# Shaping a minibinder for phosphoribosylpyrophosphate synthetase

This site on phosphoribosylpyrophosphate synthetase from Candidatus Muproteobacteria posed a mixed chemical problem. Nonpolar side chains, which benefit from burial, lay beside carboxylates and backbone groups, which are costly to strip of water without supplying new partners.

Target sequence: MDVMSVNRYETVTEAVQALKARGYAIAFEPVHAGLFDPQRGTIVDAPALQLVEFHRFEGETDPDDMAVIYVFEARDGRRGYVIDAYGPYADPLLGELLTRLGAGASP

Starting 77-residue helical minibinder: SERERYLREVEGLREEAVARAREYYRRRGMPEVGELVVEIIERRFPRSLLRRSPERAYRRDRLEGVLERFLRRLLPR

Structure prediction before any mutation:
Amino acid sequence: MDVMSVNRYETVTEAVQALKARGYAIAFEPVHAGLFDPQRGTIVDAPALQLVEFHRFEGETDPDDMAVIYVFEARDGRRGYVIDAYGPYADPLLGELLTRLGAGASP
Amino acid sequence: SERERYLREVEGLREEAVARAREYYRRRGMPEVGELVVEIIERRFPRSLLRRSPERAYRRDRLEGVLERFLRRLLPR
């Protein structure tokens, strides 16, 4: 399993559309226990998650697109993503989750 | 100042998001999920706006567009 920045997209919107086409359709949101799935109204607990890849968007040409998309797969087969800022506005709860998953490729 | 007015407008949008999330899940018989989503909003909504430069004047309709995109992920359908 290759966990690294693979960003081929110019915008977050473009990346999300491509991820959905690949079957990563759930827009997860981080919570303390893991990732919340708004479609089901349920949480995937952290031990059941794997970070697959991430896409970092640099702000040199469009600072409003400075973001990271983290792509996840759940043990039960659910696939989705989380959108976060990076730098000072990053969600520390998501950072704690990523540390628990051992995905140190996302500083 | 313009910054203070901007921050007050952002706070009003956050309060609107919370109200909409509670109503959405209450209507669906899932008020406990609504409170979880409120906690998500209170933590993540300001961050999604604050990564943008506060010195840039945002028009009201652009800020409302950001709110709509944010809530579309949390309030499906």

All structures and binding effects were computed, not measured, and may be mistaken. Each mutant was made from and compared with the template, the best design up to that point. Target residues are labelled as such, and all others belong to the binder.

## 1. Leu50Ile

Leu50, in helix 3, rested against target Tyr89. The predicted effect of Leu50Ile on binding was an improvement, and this mutant became the template. Ile50 made no lasting contact, but Ser48 gained a backbone hydrogen bond with target Ala85 and Pro54 reached target Tyr89, while Arg47 and Arg51 lost hydrogen bonds. The benefit may have come from resettling the surrounding segment.

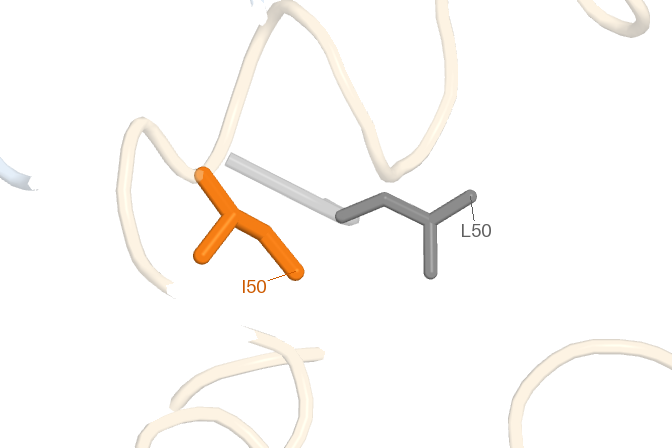
Leu50Ile, with the old binder overlaid on the new pose: old side chain gray, new orange, and target residues (none close enough here) blue. Each close-up shows one of several predicted models, with close polar atoms joined by dashes; the description keeps to bonds found in a majority of the models.

## 2. Met30Arg/Leu49Val/Arg73Ile

Loop residue Met30 touched target Gly41, Arg73 in helix 5 touched target Ala27, and Leu49 in helix 3 had no steady partner. With these swaps, predicted binding went down. Arg30 hydrogen-bonded to the backbone of target Arg40 and Gly41, but Ile73 only grazed the surface. Ser48 and Arg51 let go of target Ala85, which perhaps outweighed the new bonds.

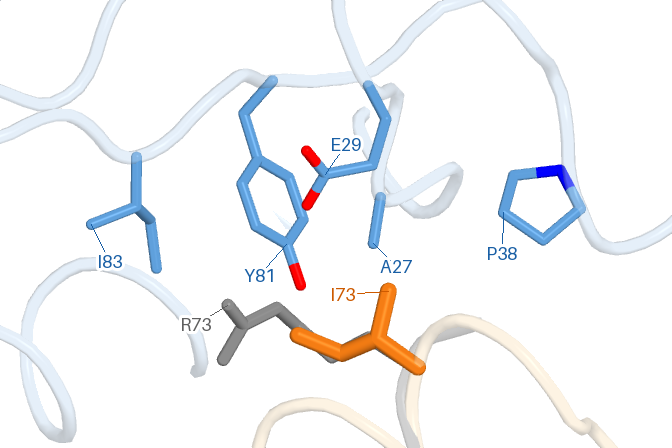
Arg73Ile with target Ala27, Glu29, Pro38, Tyr81 and Ile83.

## 3. Ser53Leu/Tyr58Gly/Phe70Leu

Loop residue Ser53 brushed target Tyr89, Phe70 in helix 5 lay against target Glu29, and Tyr58 in helix 4 made no lasting contact. This mutant was modelled as a far weaker binder. None of the new residues engaged the target, and Arg44 lost its bonds to target Ile83 and Asp84. Glycine may also have loosened helix 4, though no swap was isolated.

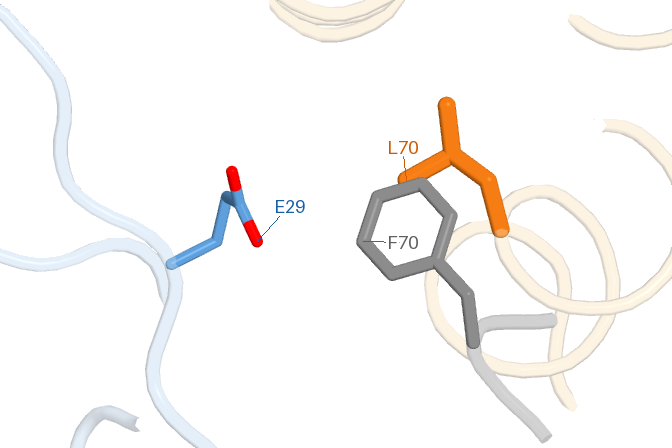
Phe70Leu with target Glu29.

## 4. Arg72Glu

Arg72, in helix 5, had no steady target partner. The computed effect of reversing its charge was a reduction in binding. Glu72 had no partner either, yet Arg47, Ser48 and Phe70 lost contacts. Added negative charge may have been unwelcome near this acidic site, even without direct contact.

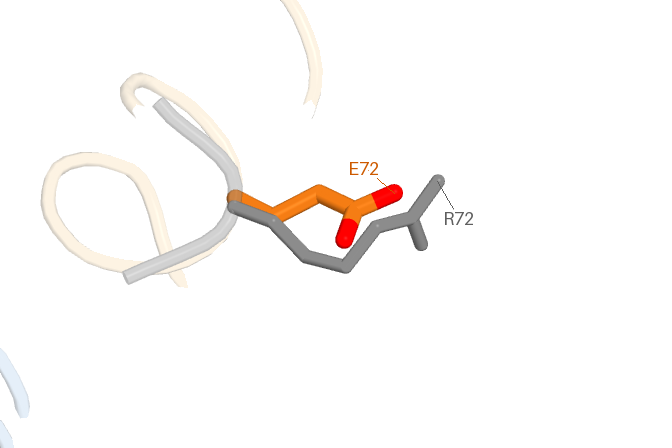
Arg72Glu, with no target residue close enough to draw.

## 5. Val37Ile/Pro46Ala/Ser48Glu

Val37 in helix 2 sat against target Phe36. In helix 3, Ser48 shared a backbone hydrogen bond with target Ala85, while Pro46 lacked a stable contact. When all three changed, predicted binding fell sharply. Ile37 kept its packing and Arg47 gained partners, but the bonds from position 48 to target Ala85 and from Arg44 to target Ile83 disappeared. Altered helix 3 geometry or repulsion of the glutamate could have contributed.

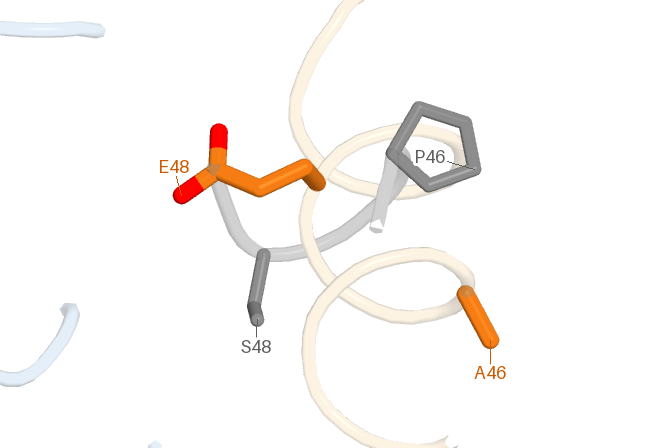
Ser48Glu and Pro46Ala, with the old binder overlaid on the new pose.

## 6. Tyr25Gln/Arg47Met/Phe70Val

Tyr25 in helix 1 skimmed target Phe36 and Pro38, Arg47 in helix 3 leaned on target Tyr89, and Phe70 met target Glu29. The mutant was predicted to be a much weaker binder. It could not be placed reliably on the target, so contacts offered no explanation.

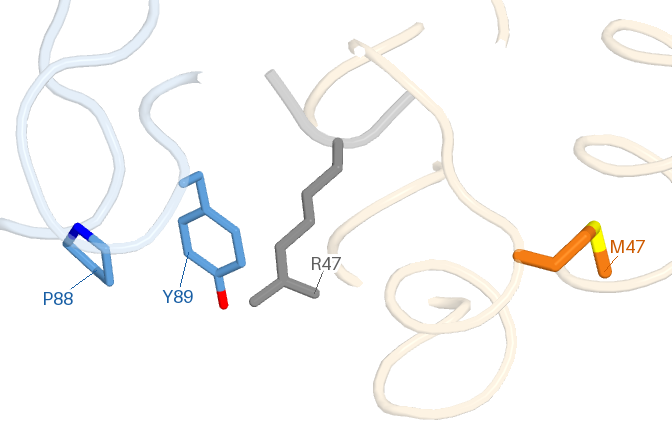
Arg47Met overlaid on the template's pose, with target Pro88 and Tyr89.

## 7. Glu11Asp/Met30Arg/Arg73Ile

Glu11 in helix 1 had no steady contact, while Met30 and Arg73 still touched target Gly41 and Ala27, respectively. The modelled effect on binding was an improvement, and all three swaps entered the template. Arg30 hydrogen-bonded to the backbone of target Gly41, and Ile73 settled on target Ala27 and Pro38, a plausible nonpolar match, although the Ser48 backbone bond was lost.

Mutant 2 shared two of these swaps, so either Leu49Val hurt there, Glu11Asp helped here, or both. Direct contacts could not tell these possibilities apart.

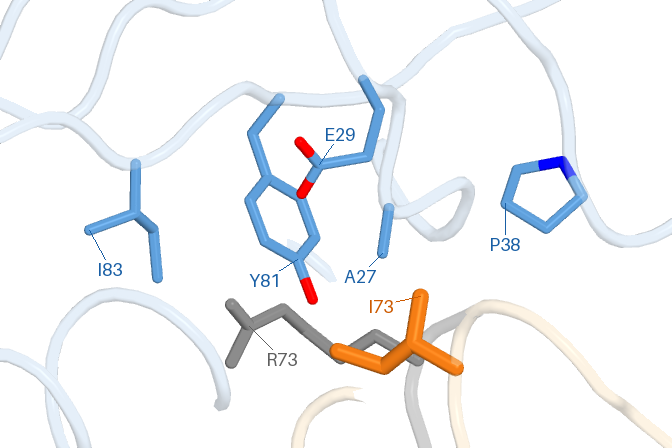
Arg73Ile with target Ala27, Glu29, Pro38, Tyr81 and Ile83.

## 8. Val37Leu/Ile73Met/Pro76Ile

Val37 contacted target Phe36, Ile73 covered target Ala27 and Pro38, and Pro76 in the tail grazed target Pro38 and Gln39. With these replacements, computed binding dropped steeply. No dependable bound arrangement emerged. All three positions stayed nonpolar, suggesting that shape mattered at one or more of them.

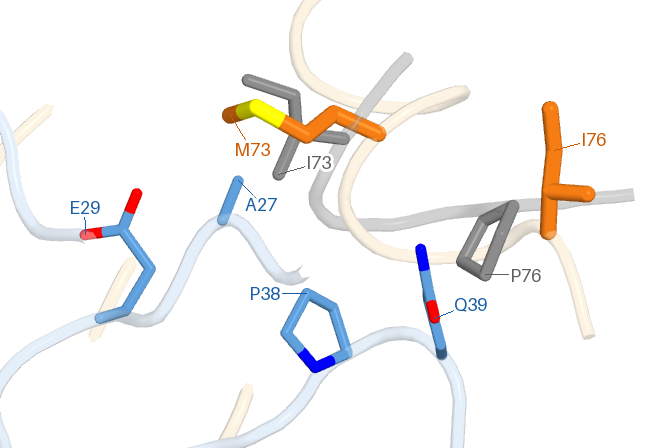
Ile73Met and Pro76Ile with target Ala27, Glu29, Pro38 and Gln39.

## 9. Arg43Trp

Arg43, in helix 2, formed a salt bridge with target Asp91, hydrogen-bonded to the backbone of target Pro30 and lay against target Leu93. The tryptophan mutant was a far weaker binder in the prediction, with no reliable placement. A rigid, neutral ring probably could not replace arginine's combination of reach and charge.

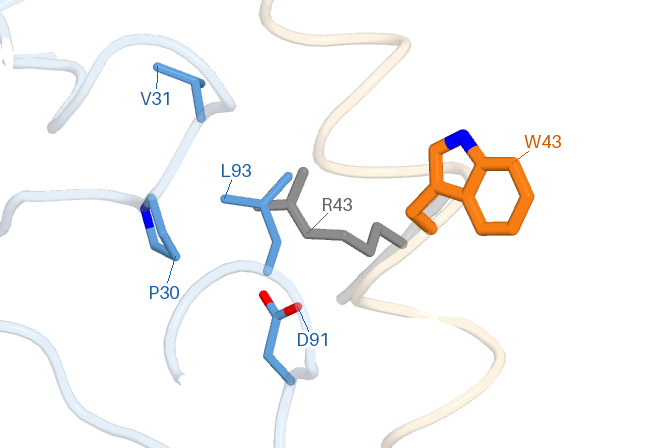
Arg43Trp overlaid on the template's pose, with target Pro30, Val31, Asp91 and Leu93.

## 10. Tyr24His

Tyr24, in helix 1, made no persistent target contact. The predicted effect of the swap was roughly neutral, and it was not kept. His24 also stayed unengaged, which probably explained the tolerance, although Pro54 regained target Tyr89.

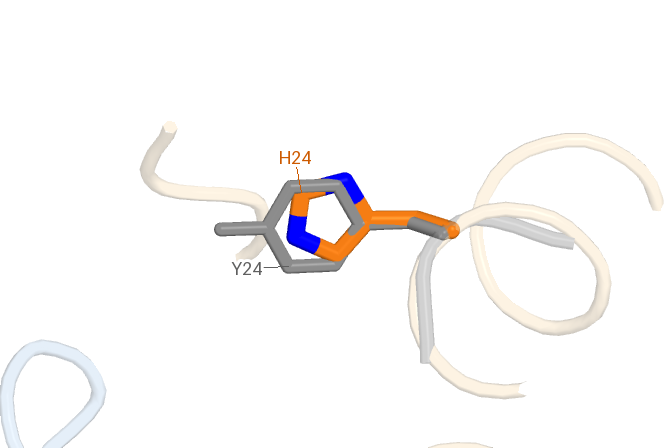
Tyr24His, with no target residue close enough to draw.

## 11. Arg43Phe

Phenylalanine replaced the arginine that engaged target Pro30, Asp91 and Leu93. Modelled binding went down sharply, and the binder's position became uncertain. As with tryptophan, aromatic bulk seemed no substitute for a salt bridge and a hydrogen bond.

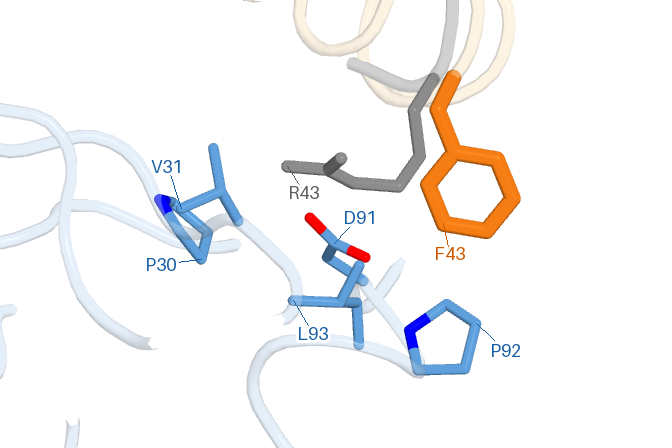
Arg43Phe overlaid on the template's pose, with target Pro30, Val31, Asp91, Pro92 and Leu93.

## 12. Arg47Glu

Arg47 hydrogen-bonded to the backbone of target Pro88 and rested on target Tyr89. This mutant was expected to be a far weaker binder. Glu47 held neither contact, despite a salt bridge gained elsewhere between Arg56 and target Asp64. Glutamate could not donate the lost hydrogen bond and was probably repelled by nearby target acids.

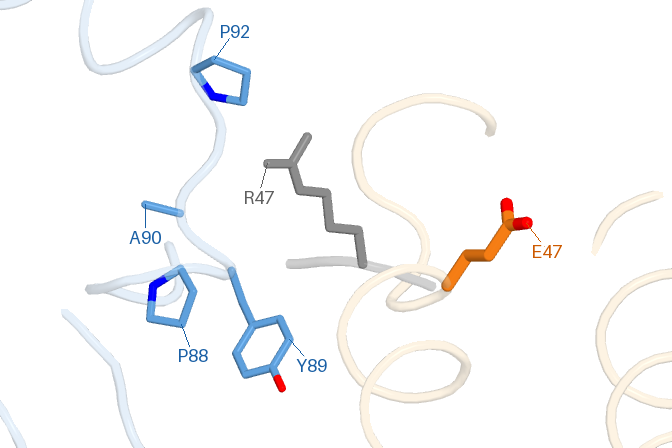
Arg47Glu with target Pro88, Tyr89, Ala90 and Pro92.

## 13. Arg44His/Arg51Gly/Arg52Phe

Arg44 in helix 2 formed salt bridges with target Glu29, Asp84 and Asp91. Loop residues Arg51 and Arg52 bonded to the backbone and carboxylate of target Asp64, respectively. The computed effect was a large reduction in binding. The binder adopted a different pose, with His44 against target Ile83 and only glancing contacts from Gly51 and Phe52. Losing so much positive charge was the likely cause, though each swap's share was unknown.

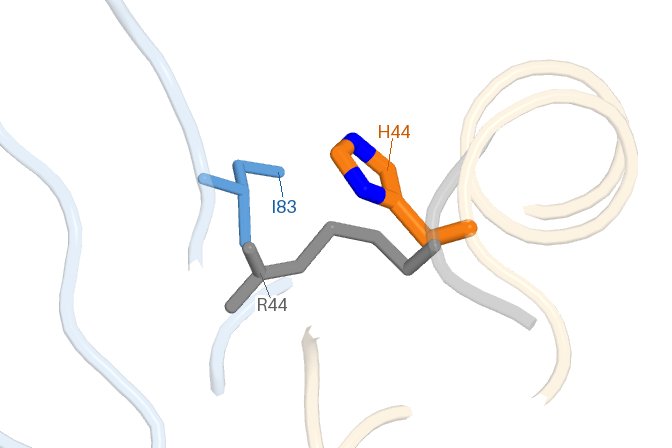
Arg44His with target Ile83, the old binder overlaid on the new pose.

## 14. Ile50Thr/Arg60Tyr/Pro76Lys

Ile50 lightly touched target Asp64, Pro76 skimmed target Pro38 and Gln39, and Arg60 in helix 4 had no steady partner. After these swaps, predicted binding fell far below the template's. No trustworthy complex resulted, and the faint original contacts did not explain so large a loss.

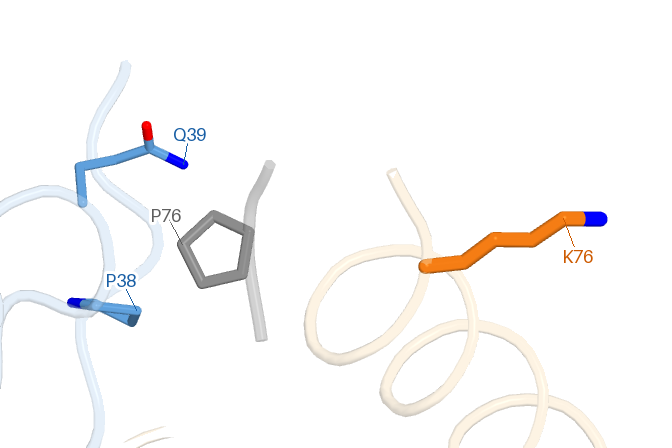
Pro76Lys overlaid on the template's pose, with target Pro38 and Gln39.

## 15. Val33Leu/Ile50His/Arg60Asn

Val33 in helix 2 pressed on target Phe36, Ile50 grazed target Asp64, and Arg60 was unengaged. The mutant was modelled as a much weaker binder. Leu33 reached target Gly41 as well as Phe36, but the binder shifted, separating Leu36 from target Ile43 and Arg47 from target Pro88 and Tyr89. New contacts around target Pro38 apparently did not compensate.

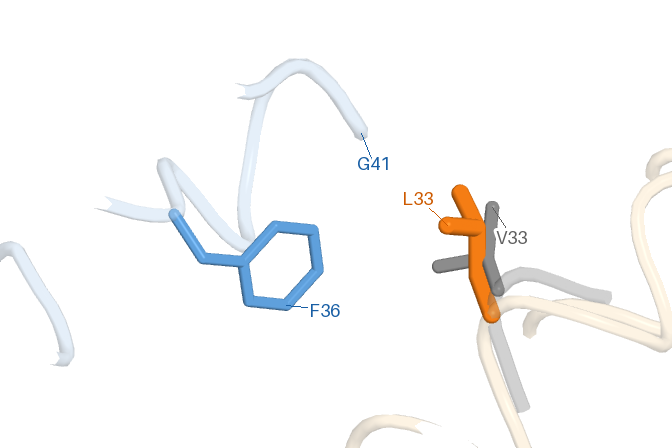
Val33Leu with target Phe36 and Gly41.

## 16. Arg43Glu/Arg60Tyr/Pro76Leu

Arg43 paired with target Asp91, Arg60 lacked a partner, and Pro76 brushed target Pro38 and Gln39. The predicted effect was a severe reduction in binding, leaving no credible placement. Setting an acid beside target Asp91 was a likely cause, consistent with the other Arg43 replacements, but the accompanying swaps could have contributed.

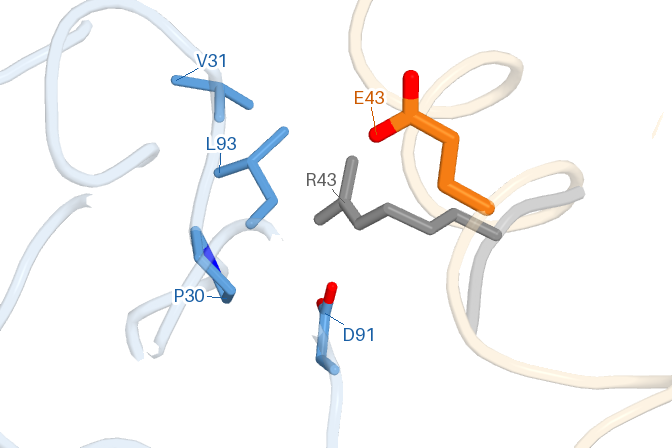
Arg43Glu overlaid on the template's pose, with target Pro30, Val31, Asp91 and Leu93.

## 17. Leu74Phe

Leu74, in helix 5, only just reached target Glu29, Phe36 and Pro38. With phenylalanine there, computed binding went down steeply. The ring packed against all three, but Arg44 lost its salt bridge to target Asp84 and Arg47 its bond to target Pro88. The extra bulk may have gained local packing at the expense of the polar network.

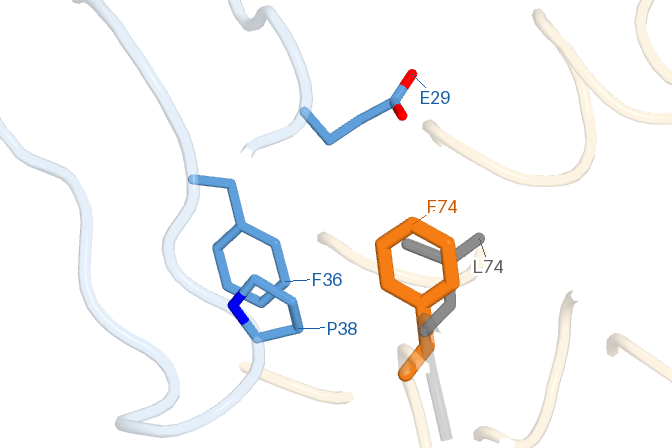
Leu74Phe with target Glu29, Phe36 and Pro38.

## 18. Phe70Tyr

Phe70 lay against target Glu29. The tyrosine mutant was predicted to be a weaker binder. It kept that packing and added a hydrogen bond to target Glu29, which perhaps did not repay the cost of removing water from the hydroxyl.

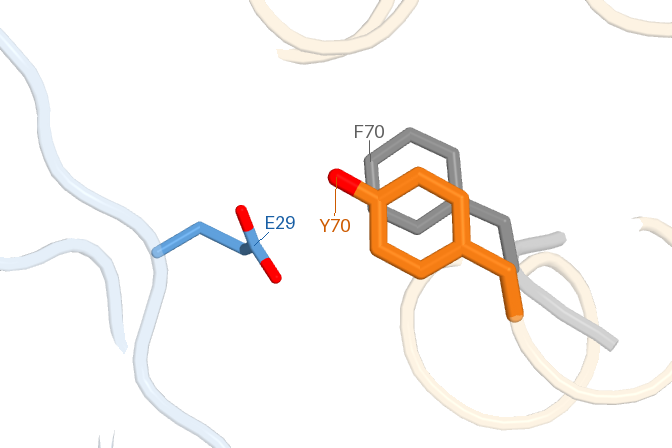
Phe70Tyr with target Glu29.

## What the predictions favored

The best design was mutant 7, carrying Glu11Asp/Met30Arg/Leu50Ile/Arg73Ile relative to the start. It was predicted to bind far better than the starting design, with a confidently modelled interface.

Final sequence: SERERYLREVDGLREEAVARAREYYRRRGRPEVGELVVEIIERRFPRSLIRRSPERAYRRDRLEGVLERFLRILLPR

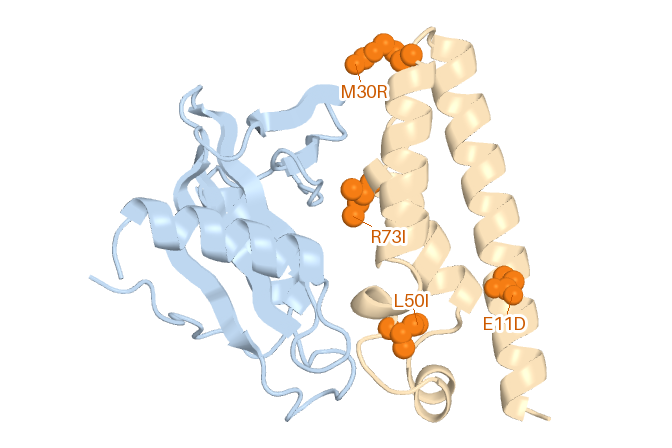
The final complex, with the target pale blue, the binder pale orange and side chains that differ from the start as orange spheres.

The predictions favored arginines facing the target's acids and exposed backbone. Single swaps supported this most directly for Arg43, at target Pro30 and Asp91, and Arg47, at target Pro88 and Tyr89. Arg44 among the target carboxylates, Arg51 and Arg52 at target Asp64, and Arg30 at target Gly41 fitted the pattern but were changed only in combinations.

Beside this network, the favored design placed aliphatic Val33, Leu36, Val37 and Ile40 around target Phe36, Ile73 on target Ala27 and Pro38, and phenylalanine rather than tyrosine at position 70. Isoleucine was preferred to leucine at position 50 despite little direct contact. The predictions argued against aromatics at 43, acids at 47 or 72, and phenylalanine at 74, where closer packing came with disrupted arginine bonds.